The target is an antibiotic biosynthesis monooxygenase from Actinomycetes.

Target sequence: MIVRMWEATIAPGRYDEAVEWVRRDLVKRALFTAGCMAAEILVHEGSPASVVLLTRWDVAPVFAEGPPDGMFVRARAQHLQTLRPDIA

Starting nanobody, the binder: QVQLVESGGGLVQAGGSLRLSCAASGLTGSIVLSGWFRQAPGKEREFVAAIWRNGITDYADSVKGRFTISRDNSKNTQYLQMNSLKPEDTAVYYCAAVERRRGDGGPTATYWGQGTQVTVSS

The two are predicted to dock like this:
């Protein structure tokens, strides 16, 4: 199982717009992509504000977030493997 | 096995209306997101409309105000009402559904119908 972590710093003055785009456009496109099992959104309402989308996948996805120009000042994605503690 | 079956496609004149239906069978969980996509010849499949289990809807800009997505919870059926049809709406329309089978945070699965042709003549 692969977790895709997409994290982005939101451009000043665009917090509400950016969160709405993530909640509606991005999450929708992820959930309609084959192999996607779950999505979770995390936000930080600071200065600068930021958002993280965690998606869970059977195999590493072919997926691009494709944010609108100027909505985020920085964004990156990475794929993480889950590591299970060996306990009963 | 889960199957999605579209119906209601056909030939219609520009300015006309069609209502597409998509019936889901074989579900073991609940549908959390329902959607319609379309693919015109020589183009990539594009998003048309979606409805979340909580009733929130979303539409492509090209269909907003003309198309309405809805669902009938009692029948596991979703609908796309298409009004004021244009020749540009000509495409094969696919329904899609995201099922969550166990509990919050459990695995989801995405299912697709085989498509129904919509042809809008001028």
């Amino acid at each position: 199982m692969i977790v895709r972590m997409w994290e982005a710093t939101i451009a000043p003055g665009r917090y509400d717009e950016a969160v709405e785009w993530v909640r509606r456009d991005l999450v929708k496109r992820a959930l309609f992509t084959a192999g996607c099992m779950a999505a979770e959104i995390l936000v930080h309402e600071g200065s600068p504000a930021s958002v993280v989308l965690l998606t869970r996948w059977d195999v590493a996805p072919v997926f691009a977030e494709g944010p609108p120009d100027g909505m985020f000042v920085r964004a990156r994605a990475q794929h993480l493997q889950t590591l299970r503690p060996d306990i009963a | 096995q889960v199957q999605l079956v579209e119906s209601g496609g056909g030939l219609v004149q520009a300015g006309g209306s069609l209502r597409l239906s998509c019936a889901a069978s074989g579900l073991t969980g609940s549908i959390v997101l329902s959607g319609w996509f379309r693919q015109a010849p020589g183009k990539e499949r594009e998003f048309v409309a979606a409805i979340w289990r909580n009733g929130i809807t979303d539409y492509a800009d090209s269909v907003k105000g003309r198309f309405t997505i809805s669902r009938d919870n009692s029948k596991n059926t979703q609908y796309l009402q298409m009004n004021s049809l244009k020749p540009e709406d000509t495409a094969v329309y696919y329904c899609a559904a995201v099922e969550r089978r166990r509990g919050d945070g459990g695995p989801t699965a995405t299912y697709w119908g085989q498509g129904t042709q919509v042809t809008v003549s001028s």

Every verdict on binding here, like every structure, was computed by structure prediction; nothing was measured.

The first design combined two mutations, G35Y and T110I, and it underperformed the running best, still the starting nanobody, in silico. Counting sequentially along the chain, residue 35 sits in CDR1 and residue 110 in CDR3. Neither the parent nor the variant had a dependable modelled pose, so no contacts can explain the result. Both changes added nonpolar bulk, which may have been unwelcome at one site or both. The starting nanobody was kept.

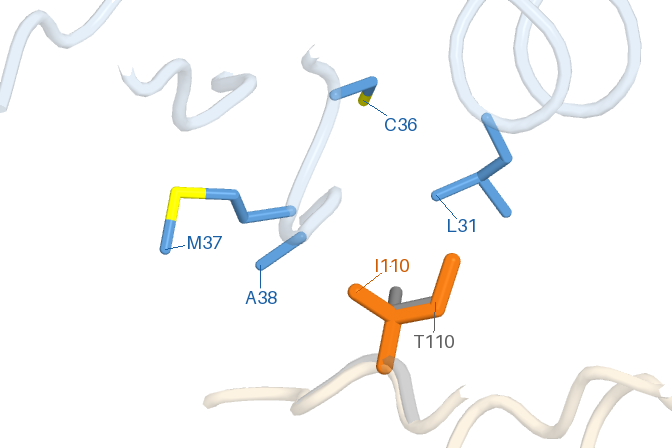
Close-up of T110I, with the old side chain in gray, the new one in orange and target residues Leu31, Cys36, Met37 and Ala38 in blue; the old binder is laid onto the new pose. Only one of the repeated predictions is pictured each time, with dashes for its possible hydrogen bonds; the discussion ignores those that don't recur across predictions.

D58Y in CDR2 was paired with V98I in CDR3. This design also underperformed the running best in silico, and the start stayed in place. Again there was no trustworthy pose on either side of the change. Tyr58 lost the negative charge of Asp58, while Ile98 was only slightly larger than Val98. The charge loss is the more drastic change chemically, but the pair cannot show which mutation did the harm.

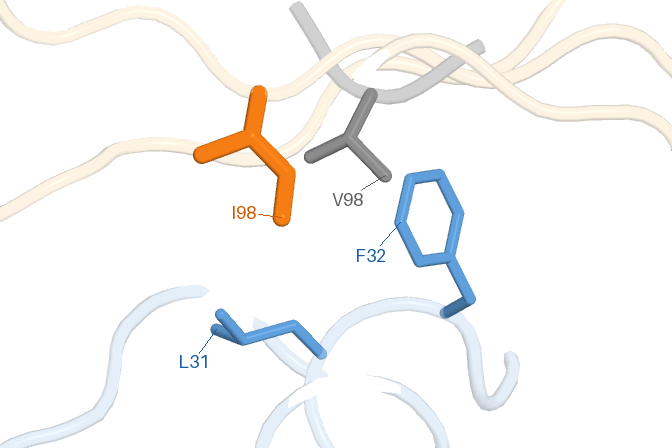
Close-up of V98I beside target residues Leu31 and Phe32.

L33F in CDR1 came together with T110M in CDR3, and in silico the running best outperformed the pair. The model placed neither version reliably, so the contacts are silent. Phe33 stayed nonpolar but became aromatic and bulkier, and Met110 gave up the hydroxyl of Thr110; either change could be to blame. The start remained the running best.

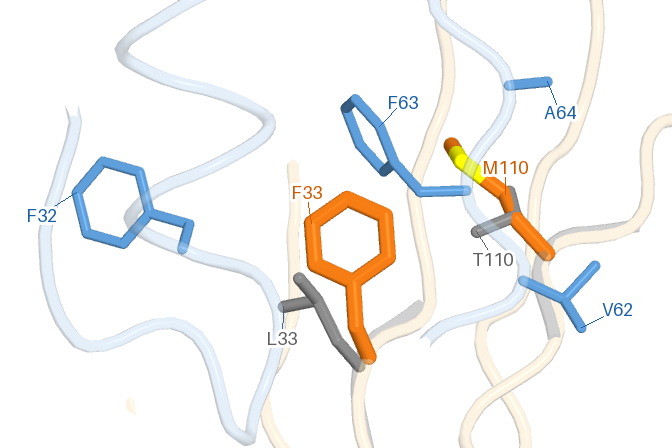
Close-up of T110M and L33F near target residues Phe32, Val62, Phe63 and Ala64, with the old binder laid onto the new pose.

The next design joined D58L and T110S, a swap of acid for a greasy side chain in CDR2 and a trim of one methyl in CDR3. It underperformed in silico and was dropped. Ser110 kept a hydroxyl, so the change at 58 was the larger one, though without a dependable pose that remains a suspicion.

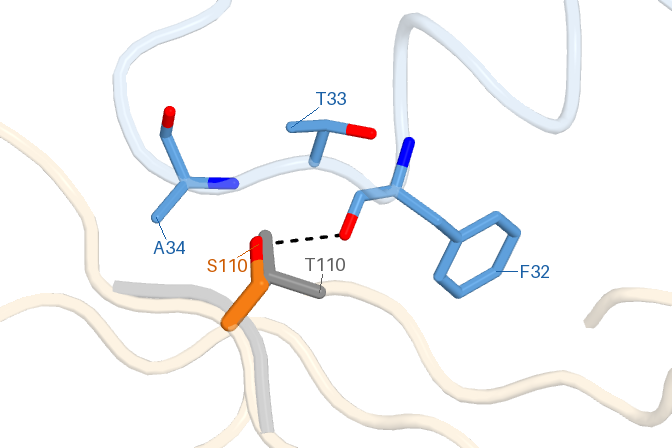
Close-up of T110S near target residues Phe32, Thr33 and Ala34, with the old binder laid onto the new pose.

L33E was tried alone, and the result was a design that underperformed the running best in silico. With no partner mutation, the loss belongs to position 33 in CDR1. No reliable contacts were available before or after. Glu33 put a negative charge where Leu33 had been nonpolar, and that loss of greasy character is a plausible cause. The start was retained.

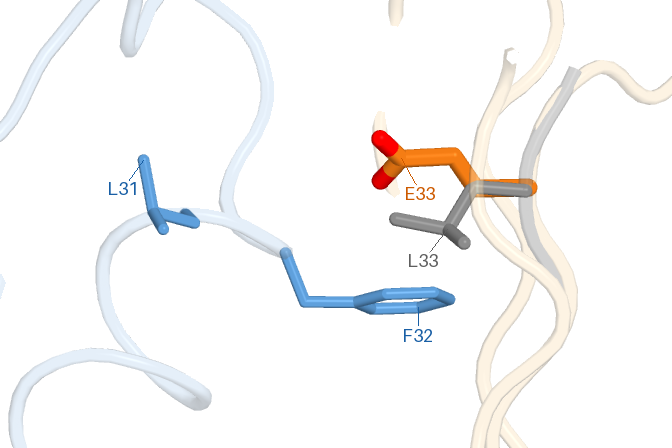
Close-up of L33E beside target residues Leu31 and Phe32, with the old binder laid onto the new pose.

At the same position, L33P underperformed the starting nanobody in silico, so Leu33 was kept. Proline is nonpolar, which means charge cannot be the whole story at this site. It is also smaller and more rigid than leucine, and either property might have hurt. The modelled poses were too uncertain to say more.

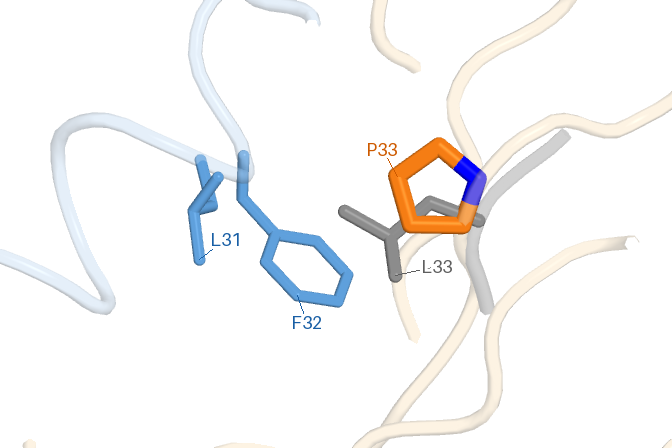
Close-up of L33P beside target residues Leu31 and Phe32, with the old binder laid onto the new pose.

L33K tested the opposite charge in CDR1. It too underperformed in silico, leaving the running best unchanged. Since Glu33 and Lys33 both lost, charge of either sign looks unsuited to this position, an inference from the side chains alone because again no pose could be trusted.

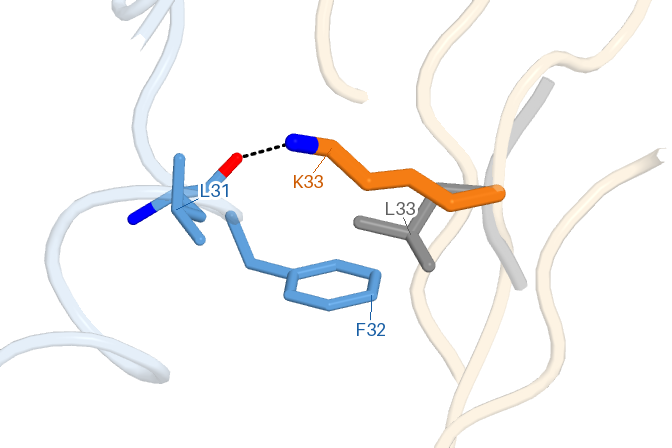
Close-up of L33K beside target residues Leu31 and Phe32, with the old binder laid onto the new pose.

D58R reversed the charge in CDR2 by itself, and the running best outperformed it in silico. Arg58 is longer than Asp58 and positive rather than negative. The charge reversal is the likeliest reason for the loss, but without a dependable pose, no target residue can be named as the one that felt it. Asp58 stayed.

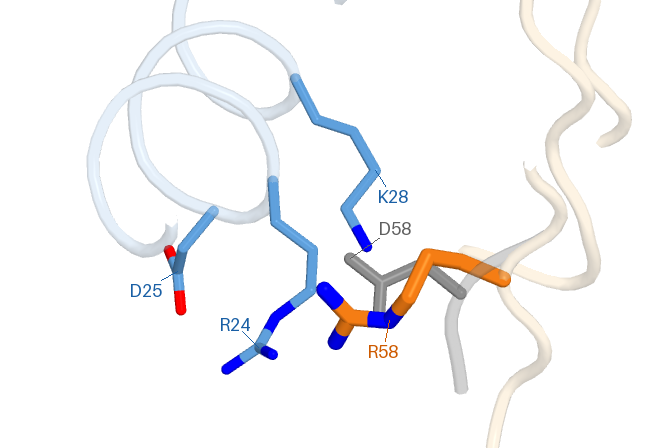
Close-up of D58R near target residues Arg24, Asp25 and Lys28.

G35Y returned, this time with D58G, and the design underperformed the running best in silico. Tyr35 added a large aromatic ring in CDR1, whereas Gly58 removed the CDR2 side chain altogether. All four replacements tried at 58 gave up the acid, which may be their shared fault, although only Arg58 was tested alone. No reliable contacts helped to separate the two mutations here.

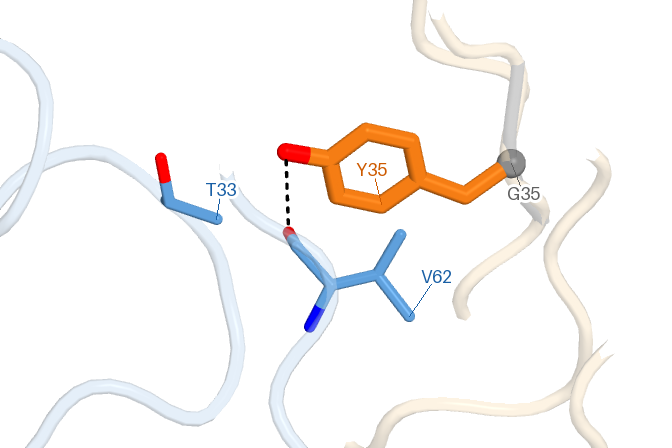
Close-up of G35Y near target residues Thr33 and Val62, with the old binder laid onto the new pose.

N54S in CDR2 and P107D in CDR3 were made together, and this design outperformed the running best in silico, so both were carried forward. The parent had no dependable pose; the variant's showed Asp107 in a salt bridge with the target's Arg56, while Ser54 had no steady target contact. Opposite charges at 107 and Arg56 offer a sensible explanation, but the two mutations were never separated, so neither can claim the gain.

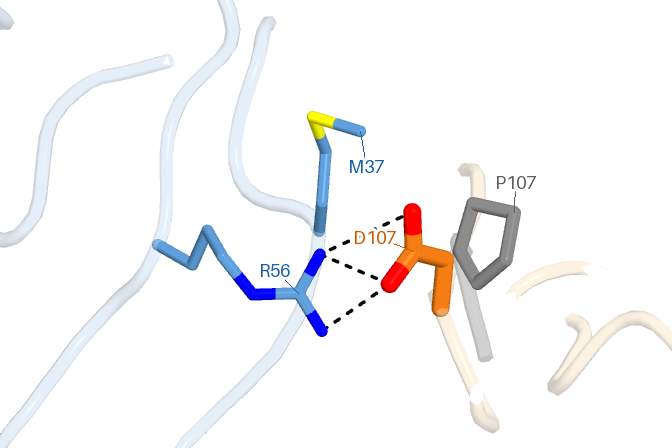
Close-up of P107D near target residues Met37 and Arg56.

A96V, at the start of CDR3, outperformed the running best in silico and was carried forward. Ala96 already lay against the target's Phe32, and Val96 kept that contact. Ala50 in CDR2, itself unchanged, now touched Phe32 as well. Valine's larger nonpolar side chain probably suits this aromatic neighbor better.

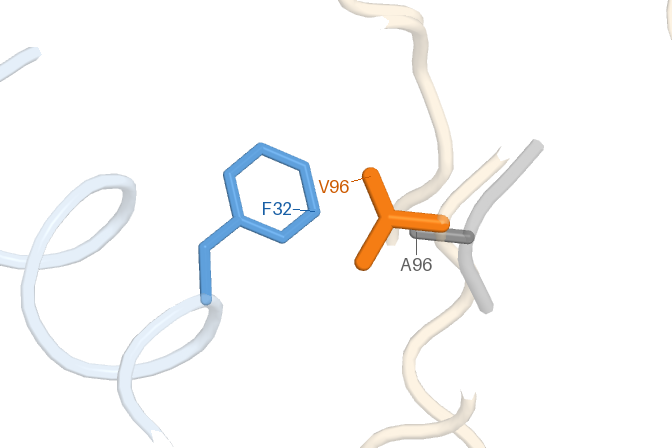
Close-up of A96V beside target residue Phe32.

W52F, in CDR2, underperformed the running best in silico by a wide margin and was rejected. Trp52 had rested against the target's Arg24, Val27 and Lys28. With Phe52, the model no longer gave a pose worth trusting, so those contacts could not be counted on. Phenylalanine is aromatic too, but smaller, so the tryptophan's greater size is probably what mattered.

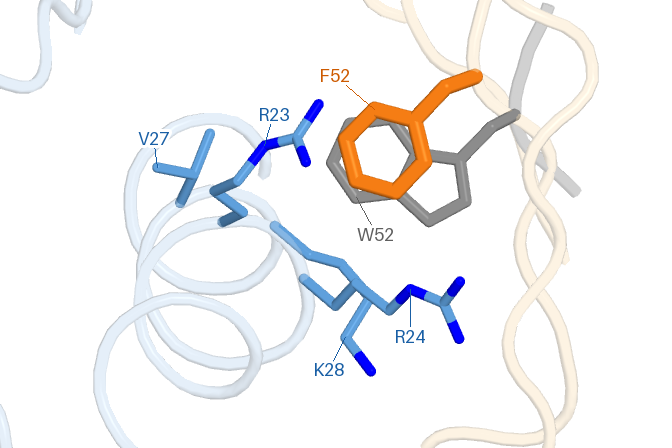
Close-up of W52F near target residues Arg23, Arg24, Val27 and Lys28.

V98H, in CDR3, fell far below the running best in silico, and Val98 was restored. Val98 had nestled against Leu31 and Phe32 of the target, a nonpolar pairing. His98 left no dependable pose. A more polar side chain facing two greasy residues is the likely problem.

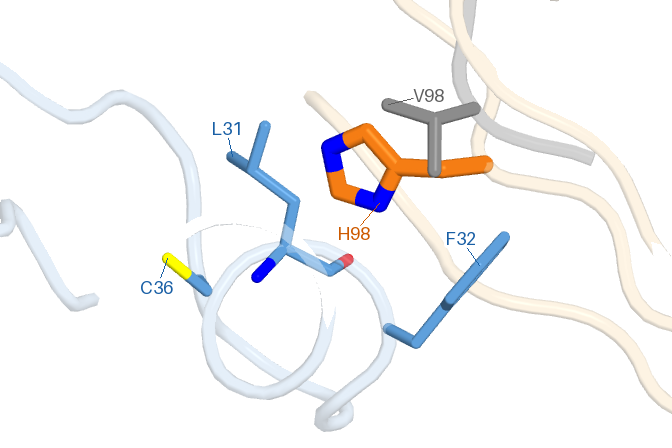
Close-up of V98H near target residues Leu31, Phe32 and Cys36.

T108D, also in CDR3, greatly underperformed the running best in silico and was not kept. Thr108 had held the target's Met37 in two ways: a hydrogen bond between the two backbones, and another from its side chain to the Met37 backbone. Neither could be relied on once Asp108 was in place. Trading a neutral hydroxyl for a negative charge probably upset this spot.

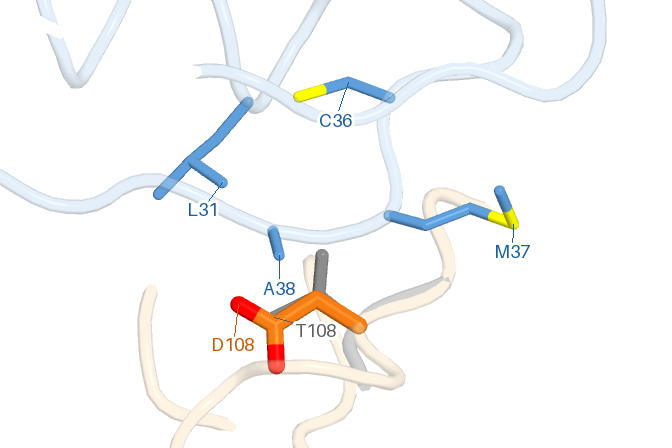
Close-up of T108D near target residues Leu31, Cys36, Met37 and Ala38, with the variant laid onto the earlier design's pose.

T57S in CDR2 was combined with T110I in CDR3, and the pair did far worse than the running best in silico. Thr57 had used its backbone to hydrogen-bond the target's Arg24. The side chain of Thr110 had hydrogen-bonded the backbone of Leu31 and lain against Phe32. No confident contact survived at either position. Isoleucine cannot make a side-chain hydrogen bond, which may explain part of the damage, but the pair leaves the blame shared. Both threonines stayed.

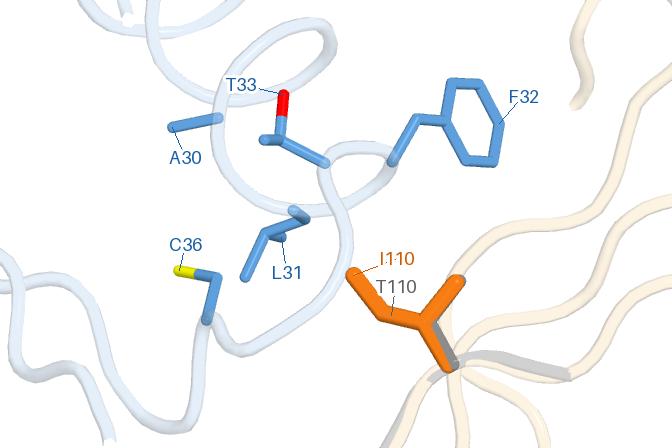
Close-up of T110I near target residues Ala30, Leu31, Phe32, Thr33 and Cys36, with the variant laid onto the earlier design's pose.

D107I underperformed the running best in silico, and Asp107 was retained. The salt bridge to the target's Arg56 disappeared, and Ile107 lay against Met37 instead. The nonpolar contact evidently did not make up the difference in the prediction; a charged side chain may simply suit this CDR3 position better than a greasy one.

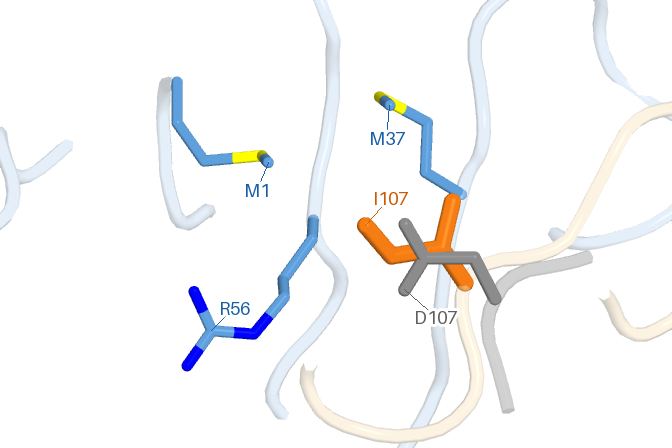
Close-up of D107I near target residues Met1, Met37 and Arg56.

T110S, now tested without a partner, outperformed the running best in silico and was carried forward. Thr110's side chain had hydrogen-bonded the Leu31 backbone; Ser110's bonded the Phe32 backbone instead and still touched the Phe32 side chain. Nearby, Thr108 gained contact with Leu31 and a side-chain hydrogen bond to the backbone of Cys36. Serine's smaller size may have made room for this shift.

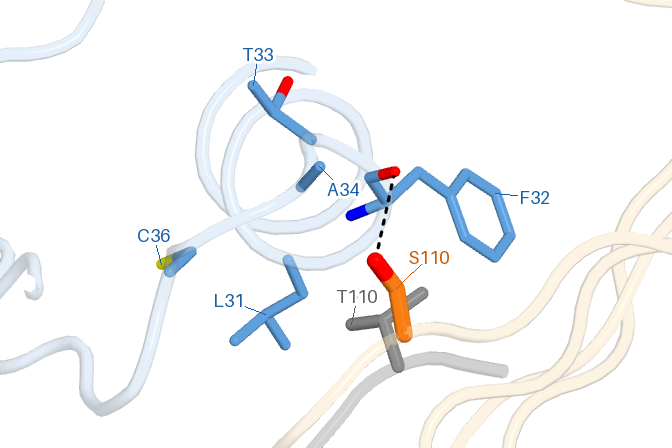
Close-up of T110S near target residues Leu31, Phe32, Thr33, Ala34 and Cys36.

D107R performed on par with the running best in silico, so it was not adopted. Asp107 had touched Met37 and formed a salt bridge with Arg56. Arg107 kept the Met37 contact but lost the salt bridge, as expected when two positive side chains meet. The salt bridge therefore does not seem indispensable by itself.

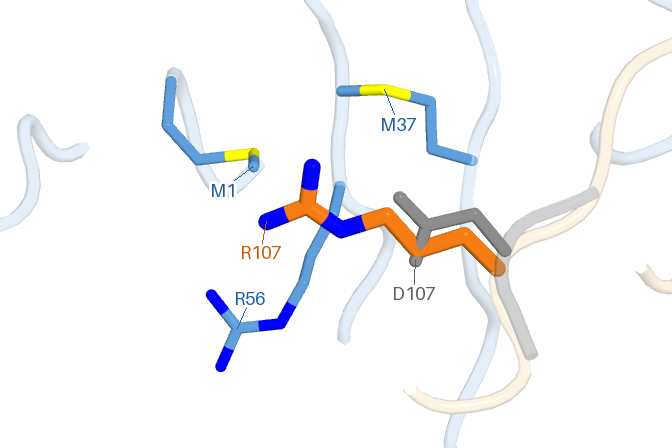
Close-up of D107R near target residues Met1, Met37 and Arg56.

The overall best was thus the design carrying N54S, P107D, A96V and T110S, which far outperformed the starting nanobody in silico. Its modelled interface is only moderately confident.

Final nanobody: QVQLVESGGGLVQAGGSLRLSCAASGLTGSIVLSGWFRQAPGKEREFVAAIWRSGITDYADSVKGRFTISRDNSKNTQYLQMNSLKPEDTAVYYCVAVERRRGDGGDTASYWGQGTQVTVSS

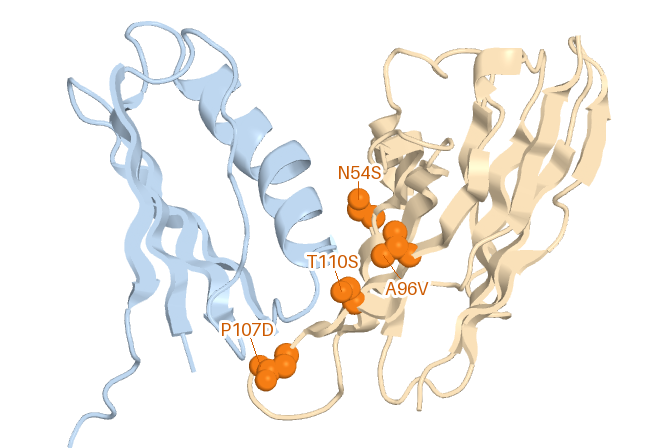
The whole final complex, with the target in pale blue, the binder in pale orange and the side chains that differ from the start shown as orange spheres.

This target offers a greasy patch at Leu31 and Phe32, flanked by positive charge at Arg24 and Lys28, with Met37 and Arg56 nearby. For the patch, the predictions favor compact nonpolar side chains at 96 and 98: valine improved on alanine at 96, and histidine at 98 was very costly. Leu33 also belongs here, touching Lys28, Leu31 and Phe32; charge and proline both lost at that position, and phenylalanine lost in a pair.

In CDR2, the predictions favor the full size of Trp52 against Arg24 and Lys28, and an acid at 58, where Asp58 forms salt bridges with the same two residues. Arginine failed there alone; tyrosine, leucine and glycine failed only in pairs. Thr57 contributes through its backbone, and its side chain was never tested separately.

In CDR3, the predictions favor threonine at 108 and a small hydroxyl side chain at 110, with serine ahead of threonine. Isoleucine and methionine at 110 lost, but always with partners. At 107, aspartate can pair with Arg56, arginine did about as well, and isoleucine did worse. Best avoided are polar or charged groups facing the greasy patch, a smaller ring at 52, and a negative charge at 108.